# Tuning a minibinder against an OmpH family protein

The starting design is a helical minibinder of 73 residues, modelled with its first helix lying along a helical surface of its target, an OmpH family outer membrane protein from Saprospiraceae.

Starting design: SAELKIRIFKFIMEQEFQQLLQAFRKQFKKESKGGGEEAEELLEQIMETLKESFNSMLEEVVQKMKEKMEEQQ

Target: MKKLLAGLAISATLMLTLVGQTTAQSTAIINIADVLENMQDYKNAQAQLDKLAEQWQQEINAEFEKIKAMYNKYNAEEVLLSETERKAREDAIVQREKEVREMQKLRFGPEGDLFQKRQQLVEPIQDKVYNAIQEYAALHNIDIILDKSSSAGLIYSNDKYDKTEDIKRKLNIK

Predicted starting complex, target first:
Amino acid sequence: MKKLLAGLAISATLMLTLVGQTTAQSTAIINIADVLENMQDYKNAQAQLDKLAEQWQQEINAEFEKIKAMYNKYNAEEVLLSETERKAREDAIVQREKEVREMQKLRFGPEGDLFQKRQQLVEPIQDKVYNAIQEYAALHNIDIILDKSSSAGLIYSNDKYDKTEDIKRKLNIK
Amino acid sequence: SAELKIRIFKFIMEQEFQQLLQAFRKQFKKESKGGGEEAEELLEQIMETLKESFNSMLEEVVQKMKEKMEEQQ
């Protein structure tokens, strides 16, 4: 009886130590913003978006300069105009103001051309990063991944949990 | 009419201020190259302060314009 009880106690202790060793939760920390900023296709997408935004802003500024010229001319000539001519000039300027505001809304407004172009160019790159992270997590049996760049409550993490460079290597090996 | 002139004046002042902000942002980024996230936060704080100051000044100017037009009647 004493030998049987000792065997059961040893077996139970071994099972508890094995359970303790196999129940560790695997967590990784990844700086997704840092990954994206180092990808050449992300850099190229940002450069293209910046160029489009600059071009569209220049077009809007050119139209605004025309409105300033109309207003300056109106102010200089106003005393020589009839009331009917003053109203016609003012209405023309207001109409062009409306057109410029619509141009601004079309290009830079919510769900405007820049927003749509950003989705078109950036979304596939973000998907590439998320797929690489999912593959990495599956290969390394990682249960939880936190984005260091967006996790406001993350005050401290041991560097051994940071897998940002592993993800960069997975994406940038070629 | 006075109302239309005030509208056009506000539009022009707003657009010229936006051009000034764009020039300031461009120069700030050029001068703070390599400043990182702290420089961007400072820039956004400065930009917001400038916008608030401009809006307050514009409201005062417009109110004075309305008062002068009423006095001349």
């Amino acid at each position: 009886m004493k030998k049987l009880l000792a065997g059961l106690a040893i077996s139970a202790t071994l099972m508890l130590t094995l359970v303790g060793q196999t129940t560790a939760q695997s967590t990784a920390i990844i700086n997704i913003a840092d990954v994206l900023e180092n990808m050449q296709d992300y850099k190229n997408a940002q450069a293209q978006l910046d160029k489009l935004a600059e071009q569209w802003q220049q077009e809007i500024n050119a139209e605004f300069e025309k409105i300033k010229a109309m207003y300056n001319k109106y102010n200089a000539e106003e005393v020589l105009l009839s009331e009917t001519e003053r109203k016609a000039r003012e209405d023309a300027i207001v109409q062009r103001e409306k057109e410029v505001r619509e141009m601004q809304k079309l290009r830079f407004g919510p769900e405007g051309d820049l927003f749509q172009k950003r989705q078109q160019l950036v979304e596939p790159i973000q998907d590439k990063v998320y797929n690489a992270i999912q593959e990495y997590a599956a290969l390394h049996n990682i249960d939880i991944i936190l984005d260091k760049s967006s996790s406001a409550g993350l005050i401290y993490s041991n560097d051994k949990y940071d897998k940002t460079e592993d993800i960069k290597r997975k994406l940038n090996i070629k | 009419s006075a109302e239309l002139k005030i509208r056009i004046f506000k539009f022009i002042m707003e657009q010229e201020f936006q051009q000034l902000l764009q020039a300031f942002r461009k120069q700030f980024k050029k001068e703070s190259k390599g400043g990182g996230e702290e420089a961007e936060e400072l820039l956004e704080q400065i930009m917001e302060t400038l916008k608030e100051s401009f809006n307050s000044m514009l409201e005062e100017v417009v109110q004075k314009m309305k008062e002068k037009m009423e006095e001349q009647q």

All structures and binding effects described here come from computation, and none has been measured.

The binder's Ile8, Phe11 and Ile12 sit against a hydrophobic patch that includes the target's Phe64, Ile67, Tyr71 and Val94, with salt bridges and hydrogen bonds around its edges. Each round changes the binder and compares the variant with the baseline, the best design up to that point.

## Round 1: I12V + E16I

The binder's Ile12 rests against target Phe64, Lys68 and Tyr71, while Glu16 touches Phe64 and forms a salt bridge with Lys68. What happens with valine and isoleucine in their places?

Predicted affinity is about the same, and the baseline stays. Val12 reaches only Phe64, and Ile16 has no lasting contact. The pose shifts, bringing binder Leu4 against target Tyr74 and binder Arg7 against target Val94, which may offset the losses.

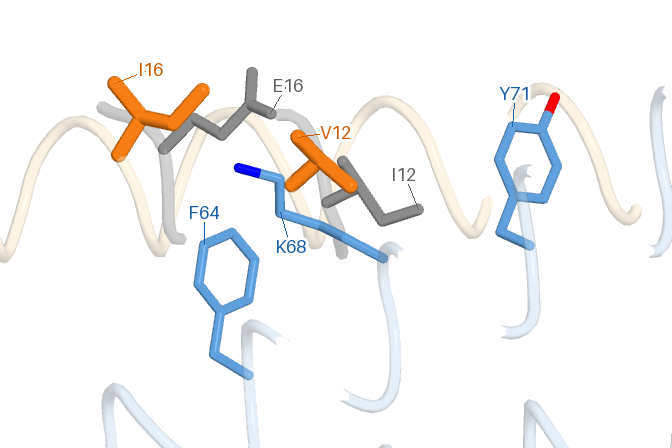
I12V + E16I beside target Phe64, Lys68 and Tyr71, with old side chains in gray, new ones in orange and target residues in blue. Here and below, any dashes link polar atoms that lie close in one sampled model; only those that persist from model to model count as bonds in the text.

## Round 2: R7F + F11W

The binder's Arg7 pairs with target Glu97, close to the like charge of Lys98. Its Phe11 nestles among target Phe64, Ile67, Glu97, Val100 and Arg101. How do phenylalanine at 7 and tryptophan at 11 fare?

Predicted binding is far weaker, and the variant is dropped. It cannot be placed reliably, so its contacts are unknown. Losing the salt bridge, crowding the pocket with a larger ring, or both could be responsible.

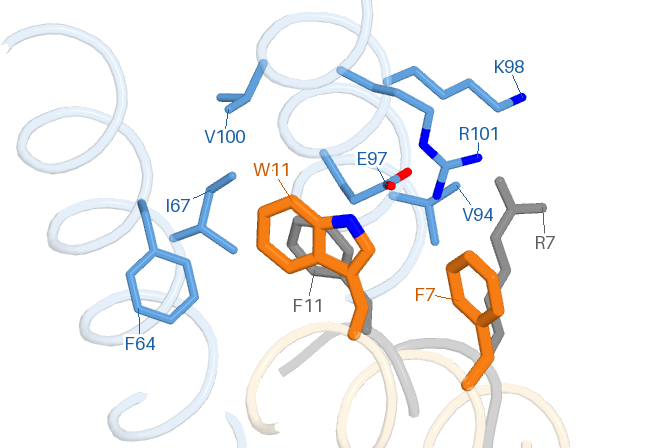
R7F + F11W with target Phe64, Ile67, Glu97, Lys98, Val100 and Arg101.

## Round 3: Q19L + Q22E

The binder's Gln19 touches target Phe64 and hydrogen-bonds to Glu65, and Gln22 lies against target Gln57. What follows when they become leucine and glutamate?

The variant scores level with the baseline, which remains in place. Leu19 keeps the Phe64 contact without the hydrogen bond, and Glu22 makes no consistent contact. Neither glutamine seems to contribute much at this stage.

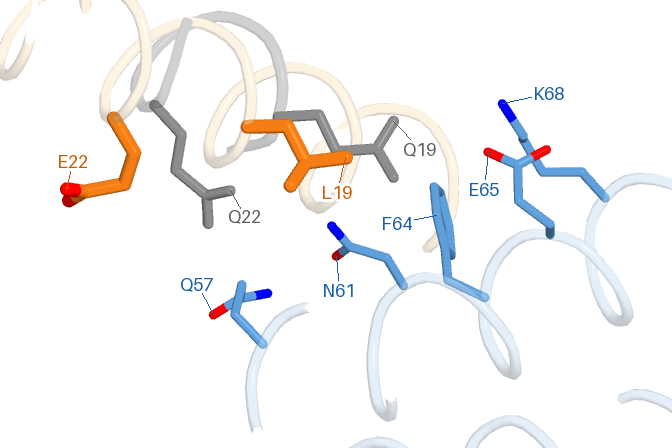
Q19L + Q22E near target Gln57, Phe64 and Glu65.

## Round 4: R7N + I12K

Here the binder exchanges Arg7, the partner of target Glu97, and Ile12, which meets target Phe64, Lys68 and Tyr71. What is the effect of moving the positive charge from 7 to 12?

Predicted affinity decreases, so neither change is kept. The modelled pose is too uncertain to interpret. Asparagine cannot form a salt bridge, and lysine would bring charge into a greasy site beside target Lys68, so either could contribute.

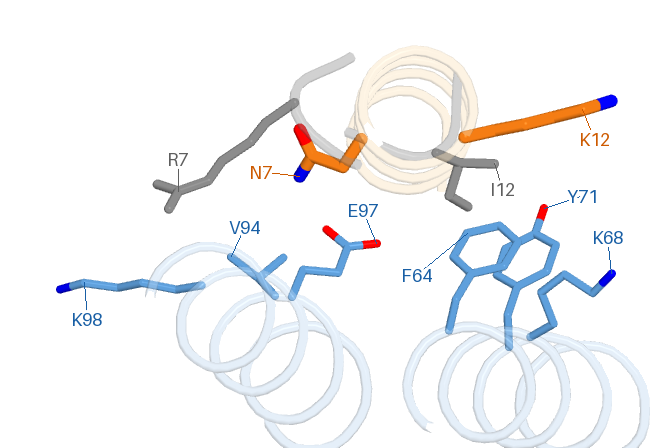
R7N + I12K alongside target Phe64, Lys68, Tyr71 and Glu97.

## Round 5: I12F + Q18N

The binder's Ile12 again starts against target Phe64, Lys68 and Tyr71, whereas Gln18 has no regular partner. How does a ring at 12 perform together with a shorter amide at 18?

Predicted affinity increases sharply, and this variant becomes the baseline. Phe12 retains the old contacts and adds target Ile67, while Asn18 hydrogen-bonds to target Gln57. Elsewhere, binder Lys29 gains a salt bridge to target Asp50, and binder Lys5 loses its bridge to target Glu78. The ring plausibly fills the space between the target's aromatic residues better, although the two changes share the credit.

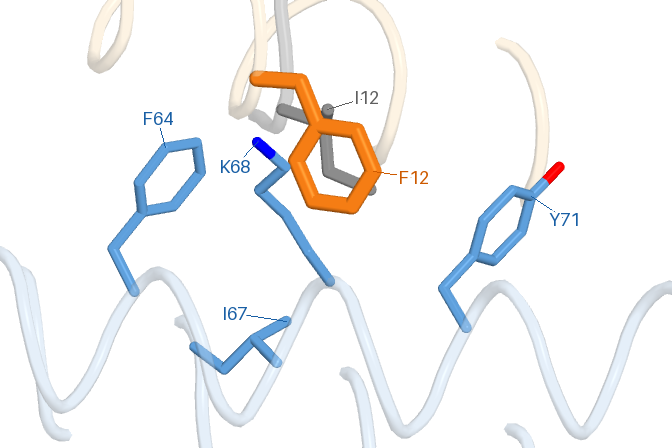
I12F among target Phe64, Ile67, Lys68 and Tyr71.

## Round 6: K5V

In this baseline, the binder's Lys5 only grazes target Tyr71, Asn75 and Glu78. What does a short, uncharged valine do here?

Predicted binding hardly moves, and lysine stays. Val5 just brushes Tyr71, so one marginal contact appears to replace another.

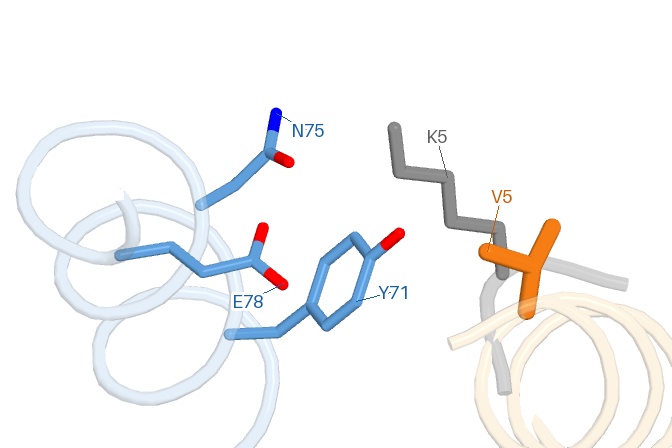
K5V near target Tyr71, Asn75 and Glu78.

## Round 7: L4A + F11G

The binder's Leu4 leans on target Tyr74 and Glu90, and Phe11 occupies the pocket lined by target Phe64, Ile67 and Val100. How does the design respond to trimming both?

It scores far below the baseline and is set aside. No dependable pose emerges. The likely cost is the lost hydrophobic surface, and glycine may also loosen the helix.

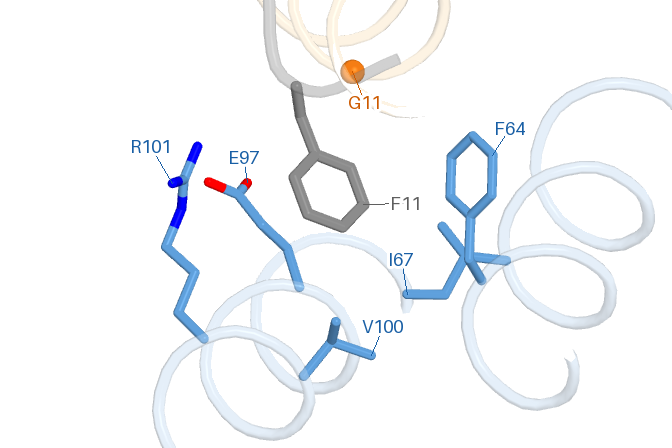
F11G, with the variant laid onto the earlier design's pose, beside target Phe64, Ile67, Glu97, Val100 and Arg101.

## Round 8: S1E + E37P

The binder's Ser1 makes a backbone hydrogen bond to target Glu90. In the second helix, binder Glu37 makes one to the target's own Glu37, despite their matching charges. What comes of glutamate at 1 and proline at 37?

The pair is expected to reduce affinity and is not retained. Glu1 only skims target Glu78 and Glu90, and Pro37 settles against target Ala33 and Leu36. Both hydrogen bonds disappear, and an acid near two target acids may add repulsion.

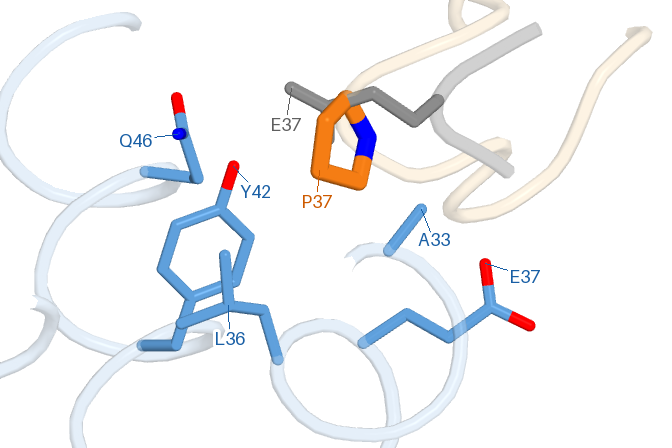
E37P with target Ala33, Leu36 and Glu37.

## Round 9: F11G + E14K

The binder's Phe11 and Glu14 both meet target Arg101, the first from within its hydrophobic pocket and the second through a salt bridge. What if the ring is removed and the charge reversed?

Predicted affinity is much lower, leaving the baseline in place. Gly11 scarcely reaches target Phe64, and Lys14 finds no stable partner. The pose shifts, and binder Ile8 and Phe12 lose target Ile93 and Tyr71, respectively. The emptied pocket and broken salt bridge may together unsettle the neighboring packing.

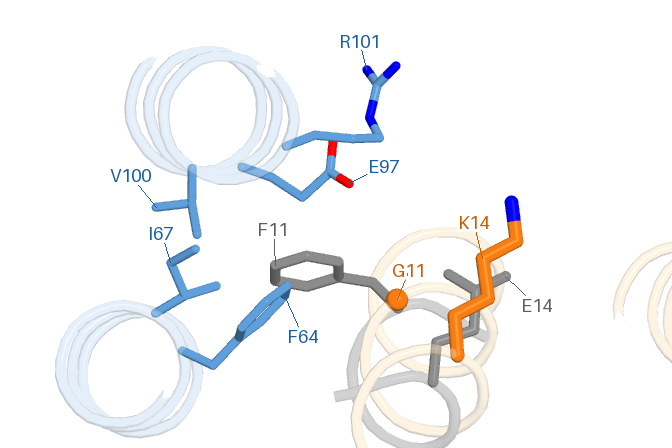
F11G + E14K facing target Phe64, Ile67, Val100 and Arg101.

## Round 10: E14K + Q19E

The binder's Glu14 pairs with target Arg101, while Gln19 now hydrogen-bonds to target Asn61 and touches Phe64. Where do lysine at 14 and glutamate at 19 leave the design?

Predicted affinity falls steeply, and the variant is discarded without a trustworthy pose. Lys14 would face a positive arginine, and Glu19 could sit near negative target Glu65. Both rounds containing E14K show large predicted losses, which suggests that the acid matters, though neither isolates it.

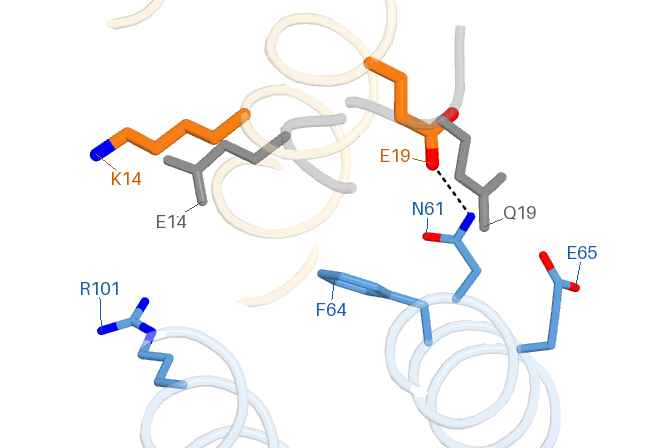
Q19E + E14K beside target Asn61, Phe64, Glu65 and Arg101.

## Round 11: Q15W + G36A

The binder's Gln15 contacts target Phe64 and hydrogen-bonds to Gln104. Its loop residue Gly36 lightly touches target Glu37. What do larger side chains at both positions bring?

Predicted affinity is essentially unchanged, so the baseline holds. Trp15 spreads across target Ile60, Asn61, Phe64, Val100 and Gln104, while Ala36 makes no lasting contact. The broader packing may be canceled by losing the hydrogen bond and the salt bridge between binder Glu16 and target Lys68.

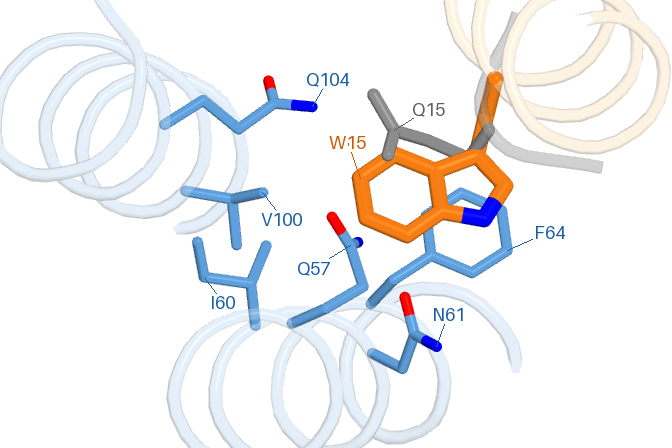
Q15W among target Ile60, Asn61, Phe64, Val100 and Gln104.

## Round 12: Q22F

The binder's Gln22 rests on target Gln57, toward the far end of the first helix. How does phenylalanine compare?

Predicted binding is stronger, and Q22F joins the baseline. Phe22 covers target Ala53 and Glu54 as well as Gln57. With only one change, the credit is clear. The ring probably benefits from lying over alanine and the nonpolar stems of the two polar side chains.

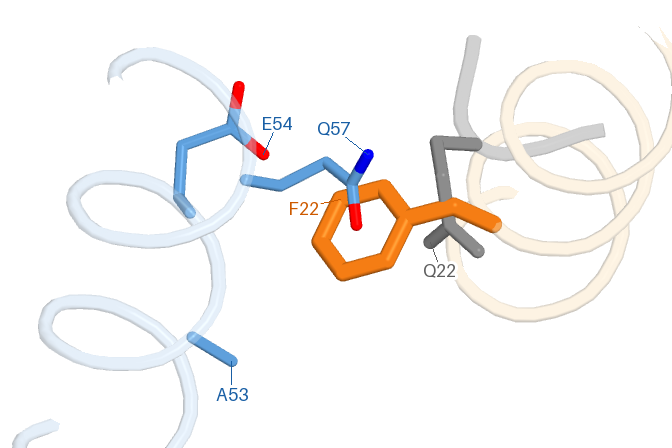
Q22F against target Ala53, Glu54 and Gln57.

## Round 13: E16W + E37N

The binder's Glu16 touches target Phe64 and pairs with Lys68. Binder Glu37 now sits against target Ser149 and Ser150, near the like charge of Asp147. What results from replacing both acids?

The variant scores about the same and is not adopted. Trp16 has no persistent contact, and Asn37 only brushes target Ala33, Asp147 and Ser150. As in round 1, the bridge to Lys68 looks dispensable.

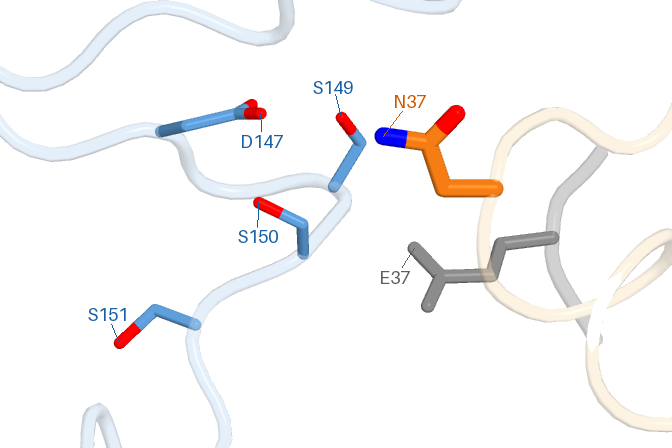
E37N near target Asp147, Ser149, Ser150 and Ser151.

## Round 14: F11I + E16P

The binder's Phe11 fills the site bounded by target Phe64, Ile67, Glu97, Val100 and Arg101, and Glu16 bridges to target Lys68. How do isoleucine and proline serve instead?

Predicted affinity is lower, and the baseline is kept. Ile11 touches target Phe64, Lys68 and Glu97 but misses the rest of the pocket, while Pro16 makes no regular contact. Binder Phe12 also loses target Phe64 and Tyr71. Poorer filling could explain the decline, as could proline distorting the helix.

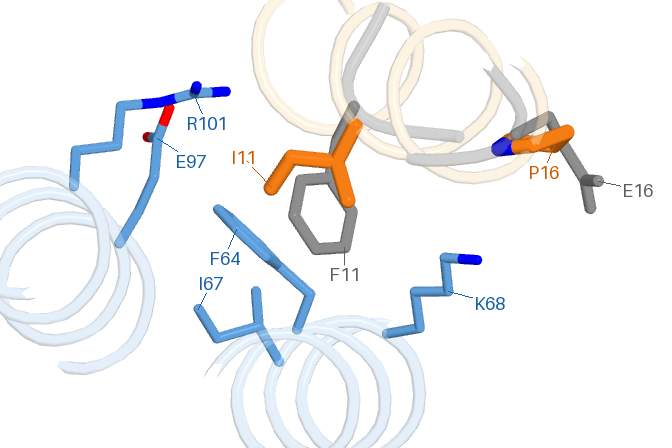
F11I + E16P, with the old binder laid onto the new pose, beside target Phe64, Ile67, Lys68, Glu97 and Arg101.

## Round 15: E37L

The binder's Glu37 lies against target Ser149 and Ser150, close to Asp147. What difference does a hydrophobic leucine make?

There is no appreciable difference in predicted affinity, and glutamate remains. Leu37 only grazes target Ala33, Glu37 and Ser149. This position changes partners between models and seems to be peripheral.

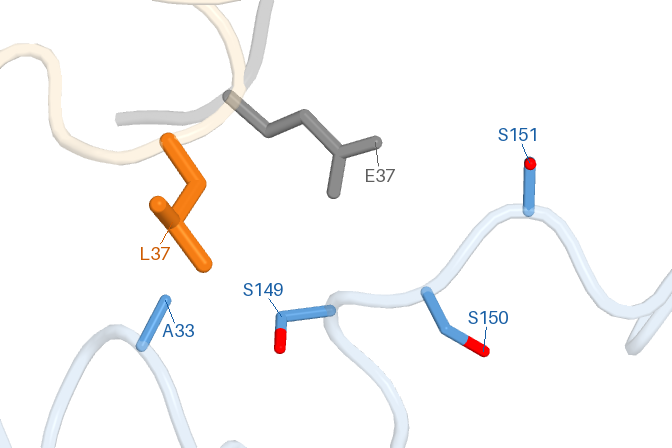
E37L near target Ala33, Ser149, Ser150 and Ser151.

## Round 16: L4F + M47A

The binder's Leu4 touches target Tyr74 and Glu90, whereas Met47 in the second helix has no consistent target contact. What happens when the first grows and the second shrinks?

The pair is expected to enhance affinity and is carried forward. Phe4 keeps both contacts and extends to target Tyr71, Ile93 and Val94, while Ala47 stays off the interface. Fuller hydrophobic packing at 4 is the likelier cause, though M47A is not tested separately.

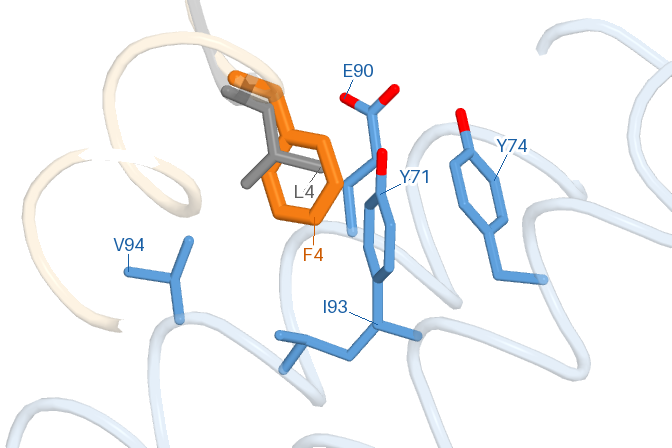
L4F among target Tyr71, Tyr74, Glu90, Ile93 and Val94.

## What the predictions favor

The best design combines L4F + I12F + Q18N + Q22F + M47A. Its predicted affinity is far higher than that of the start, and its interface is modelled with confidence.

Final design: SAEFKIRIFKFFMEQEFNQLLFAFRKQFKKESKGGGEEAEELLEQIAETLKESFNSMLEEVVQKMKEKMEEQQ

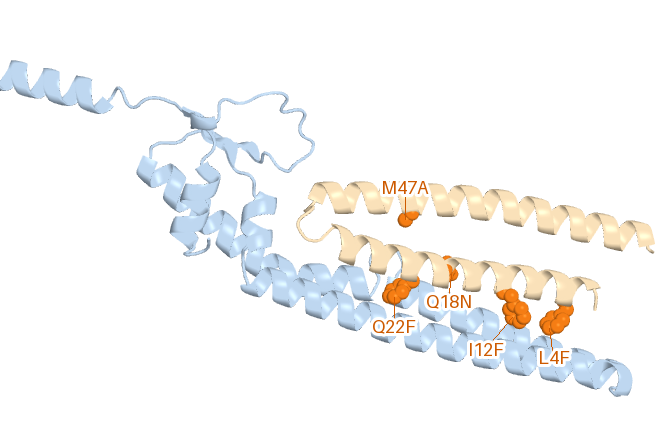
The whole final complex, with the target in pale blue, the binder in pale orange and side chains that differ from the start as orange spheres.

The predictions favor a continuous hydrophobic face on the binder's first helix. Phe4 and Ile8 cover target Tyr71 and Ile93, Phe11 and Phe12 meet target Phe64 and Ile67, and Phe22 extends the interface to target Ala53. Bulk alone is not enough, as variants with tryptophan at 15 or 16 bring no predicted gain.

Around this face, the models support keeping binder Arg7 opposite target Glu97 and binder Glu14 opposite target Arg101. Binder positions 5, 15, 16 and 37 appear more tolerant, and the role of Asn18 is uncertain because its hydrogen bond is absent from the final model.

The predictions argue against replacing binder Phe11, putting a positive charge at 12 or 14, adding an acid at 1 or 19, or introducing helix-breaking residues. These cautions all come from paired changes, so the cost of each alone remains an inference.